Interviewer: A loop histidine marks the site on our target, a NUDIX hydrolase from Bacillales.

The target is: MSHNLASGIVIVENEKILLVKDKHGWTLPKGSIEKGESFKETALREGNEETGFDFLIDGVAFITEYKTREYGQYLQVYYSGNILSKTNNIDPDDVIEIKFVPIIEVREYIKFRAWIIPLEYWLEQKKLRYHSFDLDVEGFEI

The starting minibinder is: SNPDDERKKERRAAMAEVIVEVFNKKLTDAQKEELRKIAAASKTMNELEDGAEKYLKDIGLGDLAKPLKFLFKYVF

Modelled complex:
């Protein structure tokens, strides 16, 4: 089985980061790649669907690849950028809440190792980095 | 239905295709088609997740429930 592909977006405004809450908890705006989409197109579409915002991407924040024996292999790309405008409404069936969270508190919201470690590295260094995890060895959560 | 409802239905259909691809080696063609029908009948993403889980358990593939939840949590 090949890698499962997804992408998302990191938006920081006034020392706060944009997060979304669904029935499984808090996450960056993100979603699964669809046929014919690039990672960038997926991030923009999923960002709009989950937050109602259109974004201007200015780069790649991080790339995370993680594998598990039981749950598959994953490659995900997270872009950095800015809110361009609000062009849609939040979908109450998929997203319970969106929130700008102080960046110093982000690990209280996101515990998944393959997200929080790359995210905090980028928040601190503002440098693109590839991260690779074997979650069976390293653990799923911090 | 309005265009927003049709967009949501298309999204759930796309998610069903991801599910059938992920579990391709463990599902028959008939079982893949039933998952597509479950997505088409679902009104929300939560209904799709719950319906897919129930179906997998009903056909003796309950061991796929955890990988399914992982997809909904970390990819979808």
């Amino acid at each position: 089985m090949s890698h499962n592909l997804a992408s998302g977006i990191v938006i920081v405004e006034n020392e706060k980061i944009l997060l979304v809450k669904d029935k499984h908890g808090w996450t960056l705006p993100k979603g699964s790649i669809e046929k014919g989409e690039s990672f960038k197109e997926t991030a923009l579409r999923e960002g709009n669907e989950e937050t109602g915002f259109d974004f201007l991407i200015d780069g790649v924040a991080f790339i995370t690849e993680y594998k598990t024996r039981e749950y598959g292999q994953y490659l995900q790309v997270y872009y950095s950028g800015n809110i361009l405008s609000k062009t849609n409404n939040i979908d109450p069936d998929d997203v319970i809440e969106i929130k700008f969270v102080p960046i110093i508190e982000v690990r209280e919201y996101i515990k998944f190792r393959a997200w929080i470690i790359p995210l905090e590295y980028w928040l601190e260094q503002k440098k693109l980095r590839y991260h690779s995890f074997d979650l069976d060895v390293e653990g799923f959560e911090i | 239905s309005n265009p927003d409802d049709e967009r949501k239905k298309e999204r759930r259909a796309a998610m069903a295709e991801v599910i059938v691809e992920v579990f391709n080696k463990k599902l028959t063609d008939a079982q893949k088609e039933e998952l597509r029908k479950i997505a088409a009948a679902s009104k929300t993403m939560n209904e799709l997740e719950d319906g897919a889980e129930k179906y997998l358990k009903d056909i003796g593939l309950g061991d796929l429930a955890k990988p399914l939840k992982f997809l909904f949590k970390y990819v979808f």

How are replacements judged?

Designer: Against the baseline, the best design so far. All structures and binding changes are computed, not measured.

Interviewer: The first step pairs R11G with N46Q. Binder R11 forms salt bridges with target E46, E49 and E50, while N46 rests against target K23. Is that bad news?

Designer: Yes, predicted binding suffers, and the binder's placement becomes uncertain. Losing the salt bridges is a plausible cause, though either replacement could be responsible.

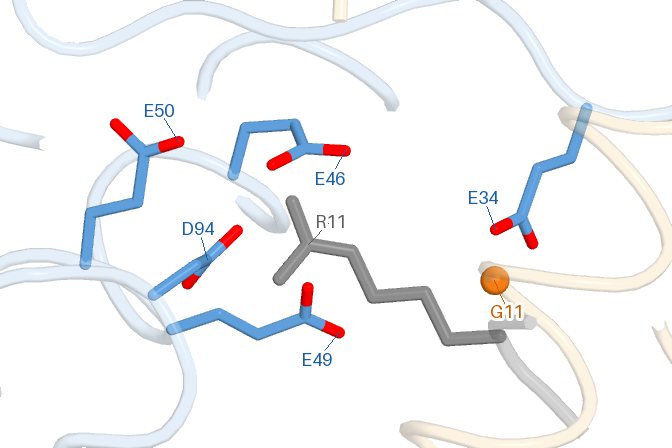
R11G near target E46, E49 and E50, with the old side chain gray, the new orange and target residues blue. In every panel, a dashed line is a polar contact in that particular model; the text counts only contacts that most of the models share.

Interviewer: Binder K73, in helix 4, leans on that histidine, target H24. Does K73S compromise recognition?

Designer: No, modelled recognition is about the same. Serine keeps the contact and hydrogen-bonds to H24, so the lysine's charge looks dispensable.

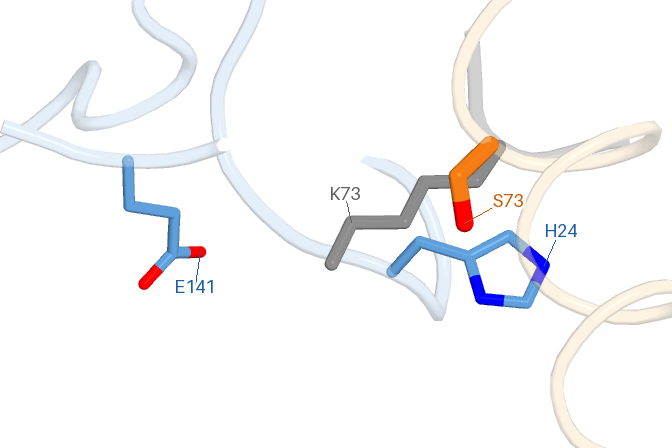
K73S beside target H24 and E141.

Interviewer: With K73F at that same H24 contact, is binding tightened or loosened?

Designer: Neither, by prediction. The ring reaches target D22, H24, G25 and T27, with a backbone hydrogen bond to K30. Packing lost elsewhere may offset those gains.

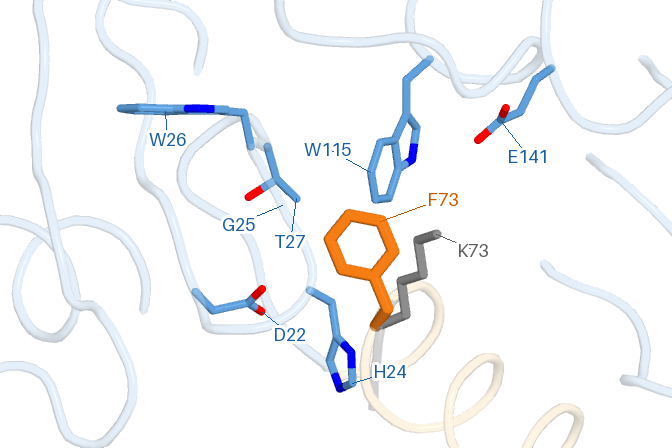
K73F among target D22, H24, G25 and T27.

Interviewer: Binder N46, in helix 3, touches target K23. What happens with N46T?

Designer: Predicted binding stays put. Threonine hydrogen-bonds to target D94 instead, apparently an even trade. The starting design remains the baseline.

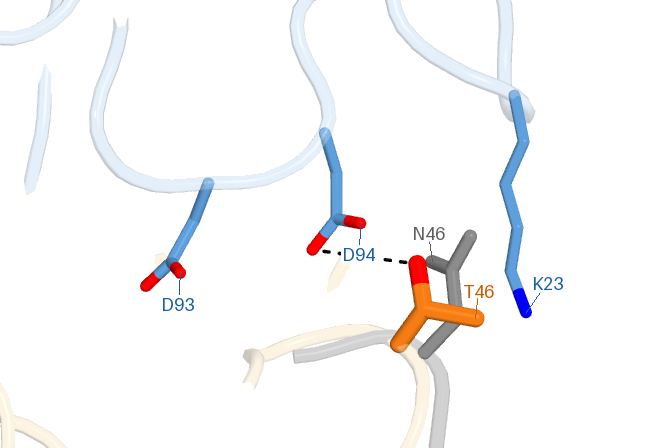
N46T near target K23, D93 and D94.

Interviewer: Binder A14, in helix 1, sits against target E34. Does A14R reduce affinity?

Designer: No, computed affinity increases, and A14R joins the baseline. Arginine keeps that contact and hydrogen-bonds to the backbone of target I33. Its reach and positive charge probably suit this acidic loop.

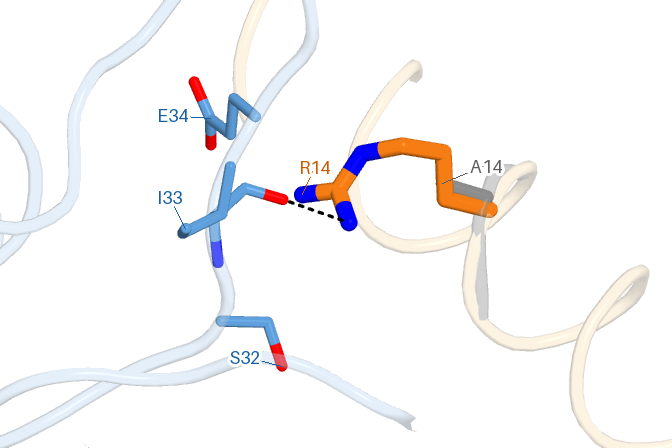
A14R near target S32, I33 and E34, with the old binder overlaid on the new pose.

Interviewer: Now R11Q with R14A. Binder R11 pairs with target E34, E46 and E49, and R14 holds target I33 and E34. True or false: this favors binding.

Designer: False, it is predicted to disfavor binding. Glutamine hydrogen-bonds to target E34 and E46, while alanine has no lasting partner. Both replacements remove positive charge near acids, so both may contribute.

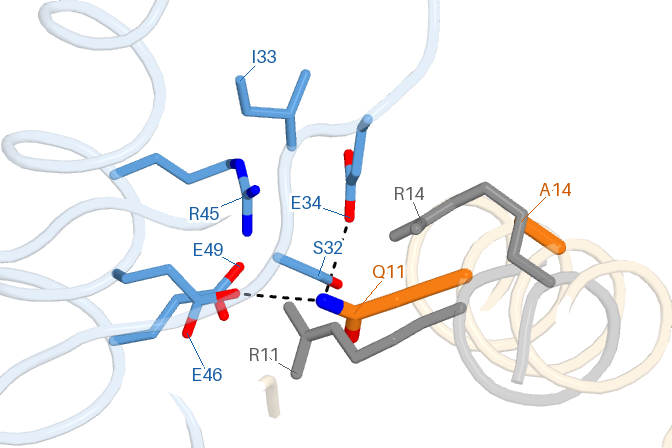
R11Q and R14A facing target I33, E34, E46 and E49.

Interviewer: The binder's own E49, in helix 3, has a salt bridge to target K23 and a hydrogen bond to H24. Frankly, is E49R bad news?

Designer: Yes, predicted binding suffers badly. No reliable arrangement emerges, but the likely problem is turning attraction to K23 into repulsion.

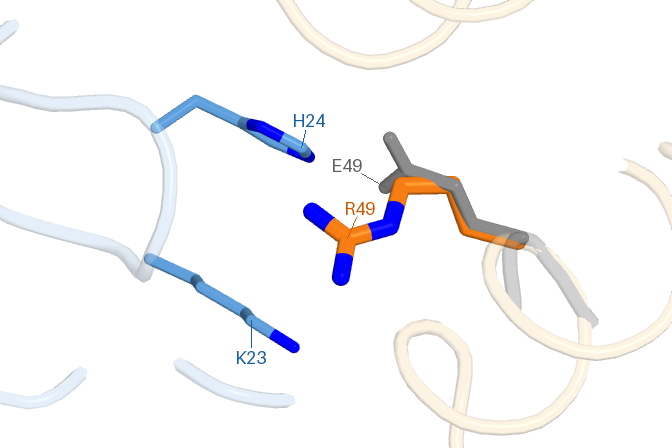
E49R beside target K23 and H24.

Interviewer: Binder T44, in a loop, contacts target D93. Does T44N compromise recognition?

Designer: No, computed recognition is essentially unaffected. Asparagine only grazes target D93 and D94, suggesting a peripheral position. T44 stays.

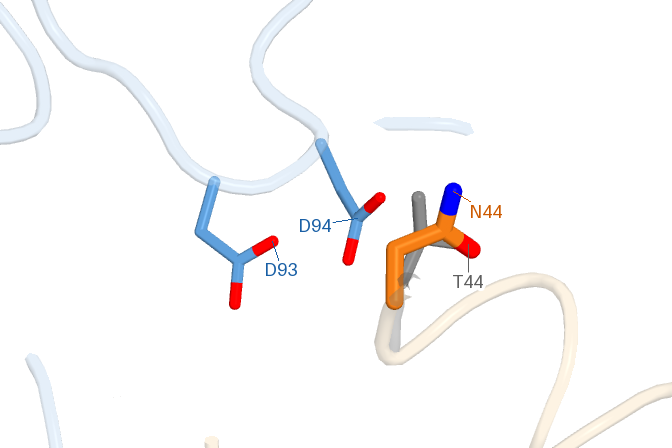
T44N beside target D93 and D94.

Interviewer: Next come F70Y and K73F. Binder F70 nestles among target Y71, Y74, L135, F140 and I142, and K73 meets target H24. Tightened or loosened?

Designer: Loosened, in the prediction. The tyrosine retains only target Y71, while F73 touches target H24, G25, T27 and W115. Since K73F was neutral earlier, I suspect the hydroxyl fits this hydrophobic patch poorly, though the baseline has since changed.

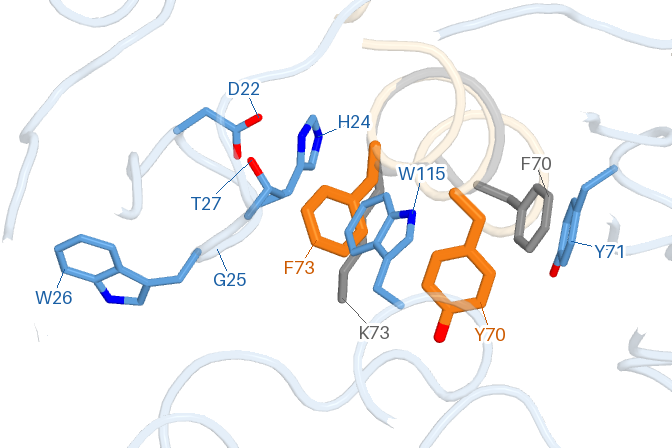
F70Y and K73F with target H24, T27, Y71 and W115.

Interviewer: Binder R14 engages target E34 and the I33 backbone. What happens with R14E?

Designer: Binding is expected to go down, and the new contacts are uncertain. Glutamate cannot donate arginine's hydrogen bond and probably repels E34.

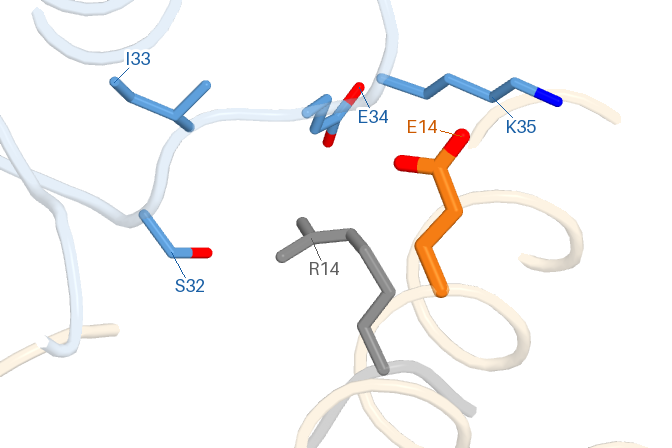
R14E near target I33, E34 and K35.

Interviewer: Binder Y74 lies against target F112 and W115, hydrogen-bonds to the E141 backbone, and uses its own backbone to bond with target Y66 and Q76. Does Y74F reduce affinity?

Designer: No, predicted affinity holds steady. Phenylalanine keeps the F112, W115 and Q76 contacts, so the ring seems to matter more than the hydroxyl. The baseline keeps tyrosine.

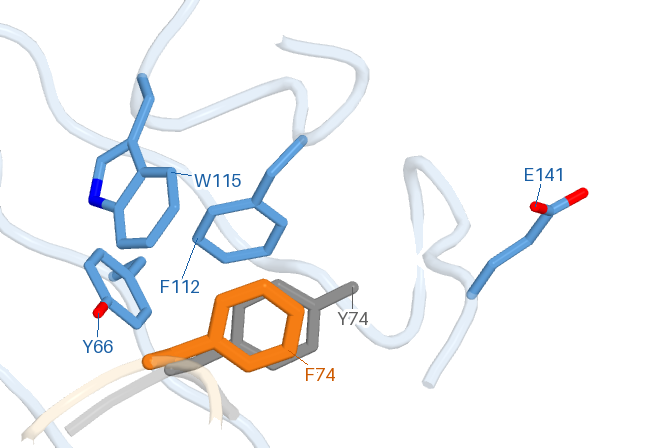
Y74F among target Y66, F112, W115 and E141.

Interviewer: Take F72V with F76Q. Binder F72 brushes target H24, while terminal F76 touches target S32 and makes a backbone hydrogen bond to K30. True or false: the pair favors binding.

Designer: False, modelled binding weakens, with no dependable placement. Losing aromatic bulk may unsettle this end of the binder, but the two effects can't be separated.

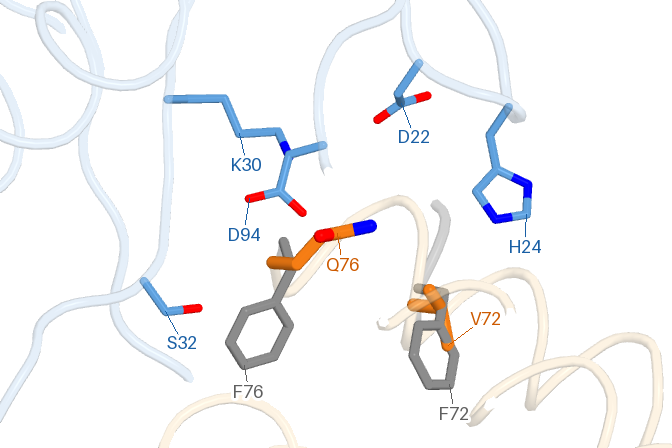
F72V and F76Q near target H24, K30 and S32.

Interviewer: Then R7E with F70Y. Binder R7 forms a salt bridge with target E49, near E34 and R45, and F70 occupies the hydrophobic patch. Bad news?

Designer: Yes, predicted binding suffers greatly, and the complex is too uncertain to read. Reversing a charge beside target glutamates may compound any cost of the hydroxyl.

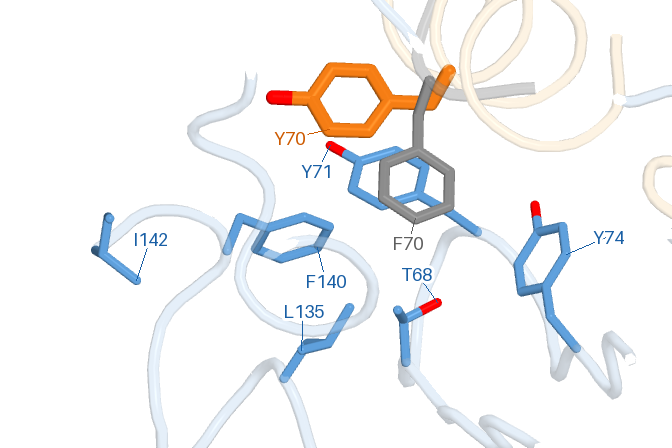
F70Y among target Y71, Y74, L135, F140 and I142.

Interviewer: Now R11K with K73H. Binder R11 bridges to target E34, E46 and E49, and K73 leans on target H24. Is recognition compromised?

Designer: No, predicted recognition improves, and both enter the baseline. K11 keeps the salt bridge to target E46, still near positive R45. H73 fits against target D22, H24 and G25, hydrogen-bonding to D22 and, through its backbone, K30. A polar ring may offer what phenylalanine couldn't, but this step isolates neither replacement.

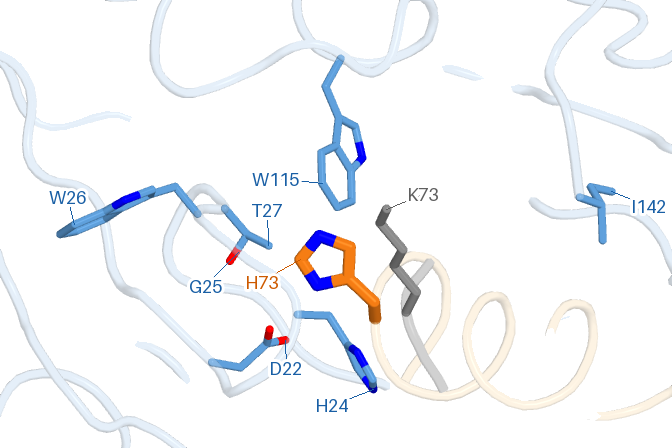
K73H among target D22, H24, G25 and T27.

Interviewer: Consider K26F with F76Y. Binder K26 skims target Y71, and F76 rests on target S32, their backbones hydrogen-bonded. Tightened or loosened?

Designer: Greatly loosened, by prediction. F26 finds no stable partner, Y76 only grazes target K30, S32 and E50, and binder F23 loses target Y71. Either replacement might be shifting the fit.

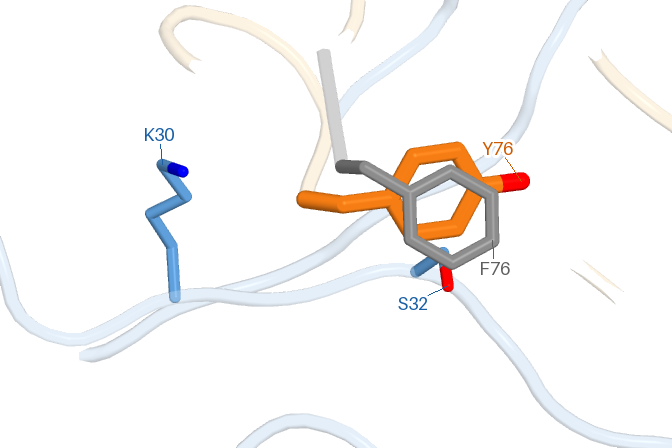
F76Y beside target K30 and S32.

Interviewer: Binder M45, in helix 3, touches target D94. What happens with M45K?

Designer: Predicted binding goes up sharply, and M45K is carried forward. Lysine still touches D94, despite the like charge of target K30 nearby. Elsewhere, binder F70 gains target F112, H73 gains target T27, and V75 forms a backbone hydrogen bond with target S32. The acidic surroundings may favor lysine, but it makes no salt bridge, so the contacts don't fully explain the gain.

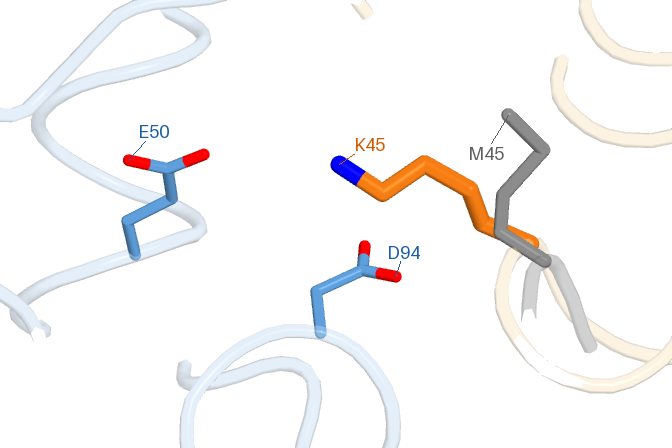
M45K near target E50 and D94.

Interviewer: Binder H73 now contacts target D22, H24, G25, T27 and K30. Does H73N reduce affinity?

Designer: Yes, computed affinity falls steeply. Asparagine retains only H24, suggesting this baseline relies on histidine's combined packing and hydrogen bonding, although the starting design tolerated different residues here.

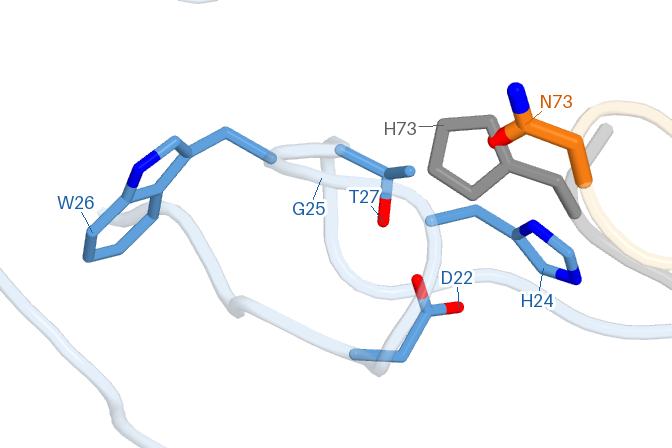
H73N among target D22, H24, G25 and T27.

Interviewer: Binder F76 now only brushes target K30, G31 and S32. True or false: F76S favors binding.

Designer: False, predicted binding is far weaker. Serine makes a backbone hydrogen bond to target K30, but binder R7 and K26 lose salt bridges to target E34 and E70, respectively. The ring's light contacts don't explain so large a loss; perhaps it supports the binder's shape.

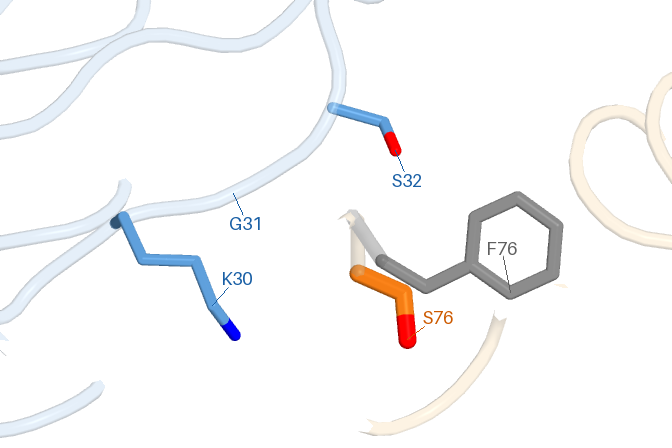
F76S beside target K30, G31 and S32.

Interviewer: Binder E10, in helix 1, has no persistent target contact. Is E10K bad news?

Designer: No, the prediction is neutral. Lysine finds no partner either, which probably explains it. E10 stays.

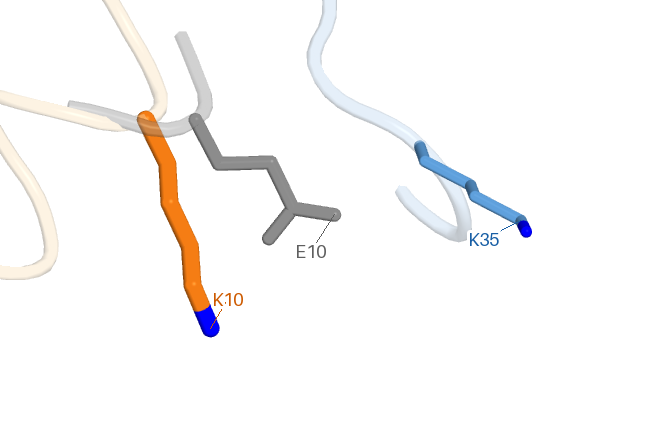
E10K near target K35.

Interviewer: Which design comes out best?

Designer: The one carrying R11K, A14R, M45K and K73H, predicted to bind far better than the start.

Its sequence is: SNPDDERKKEKRARMAEVIVEVFNKKLTDAQKEELRKIAAASKTKNELEDGAEKYLKDIGLGDLAKPLKFLFHYVF

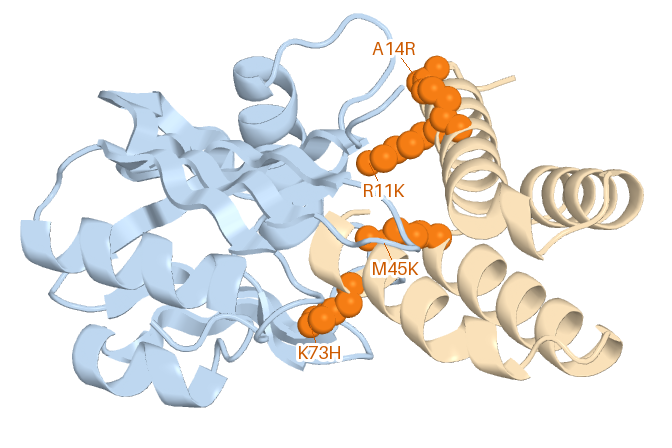
The final complex, with the target pale blue, the binder pale orange and side chains that differ from the start as orange spheres.

Interviewer: So what does this target want from a binder?

Designer: The predictions favor positive side chains at binder positions 7, 11 and 14, facing target E34, E46 and E49. In helix 3, they favor lysine at 45 beside target D94, and keeping the acids at 49 and 50 near target H24 and K23.

In helix 4, they favor phenylalanine at 70 for the hydrophobic patch, histidine at 73 against the target stretch from D22 to T27, and an aromatic ring at 74 against target F112 and W115. Phenylalanine at 76 is worth keeping despite its sparse contacts.

They argue against glutamate at 14, arginine at 49, asparagine at 73 and serine at 76. Glutamate at 7, an uncharged residue at 11 and tyrosine at 70 also look unfavorable, though that evidence comes only from paired replacements.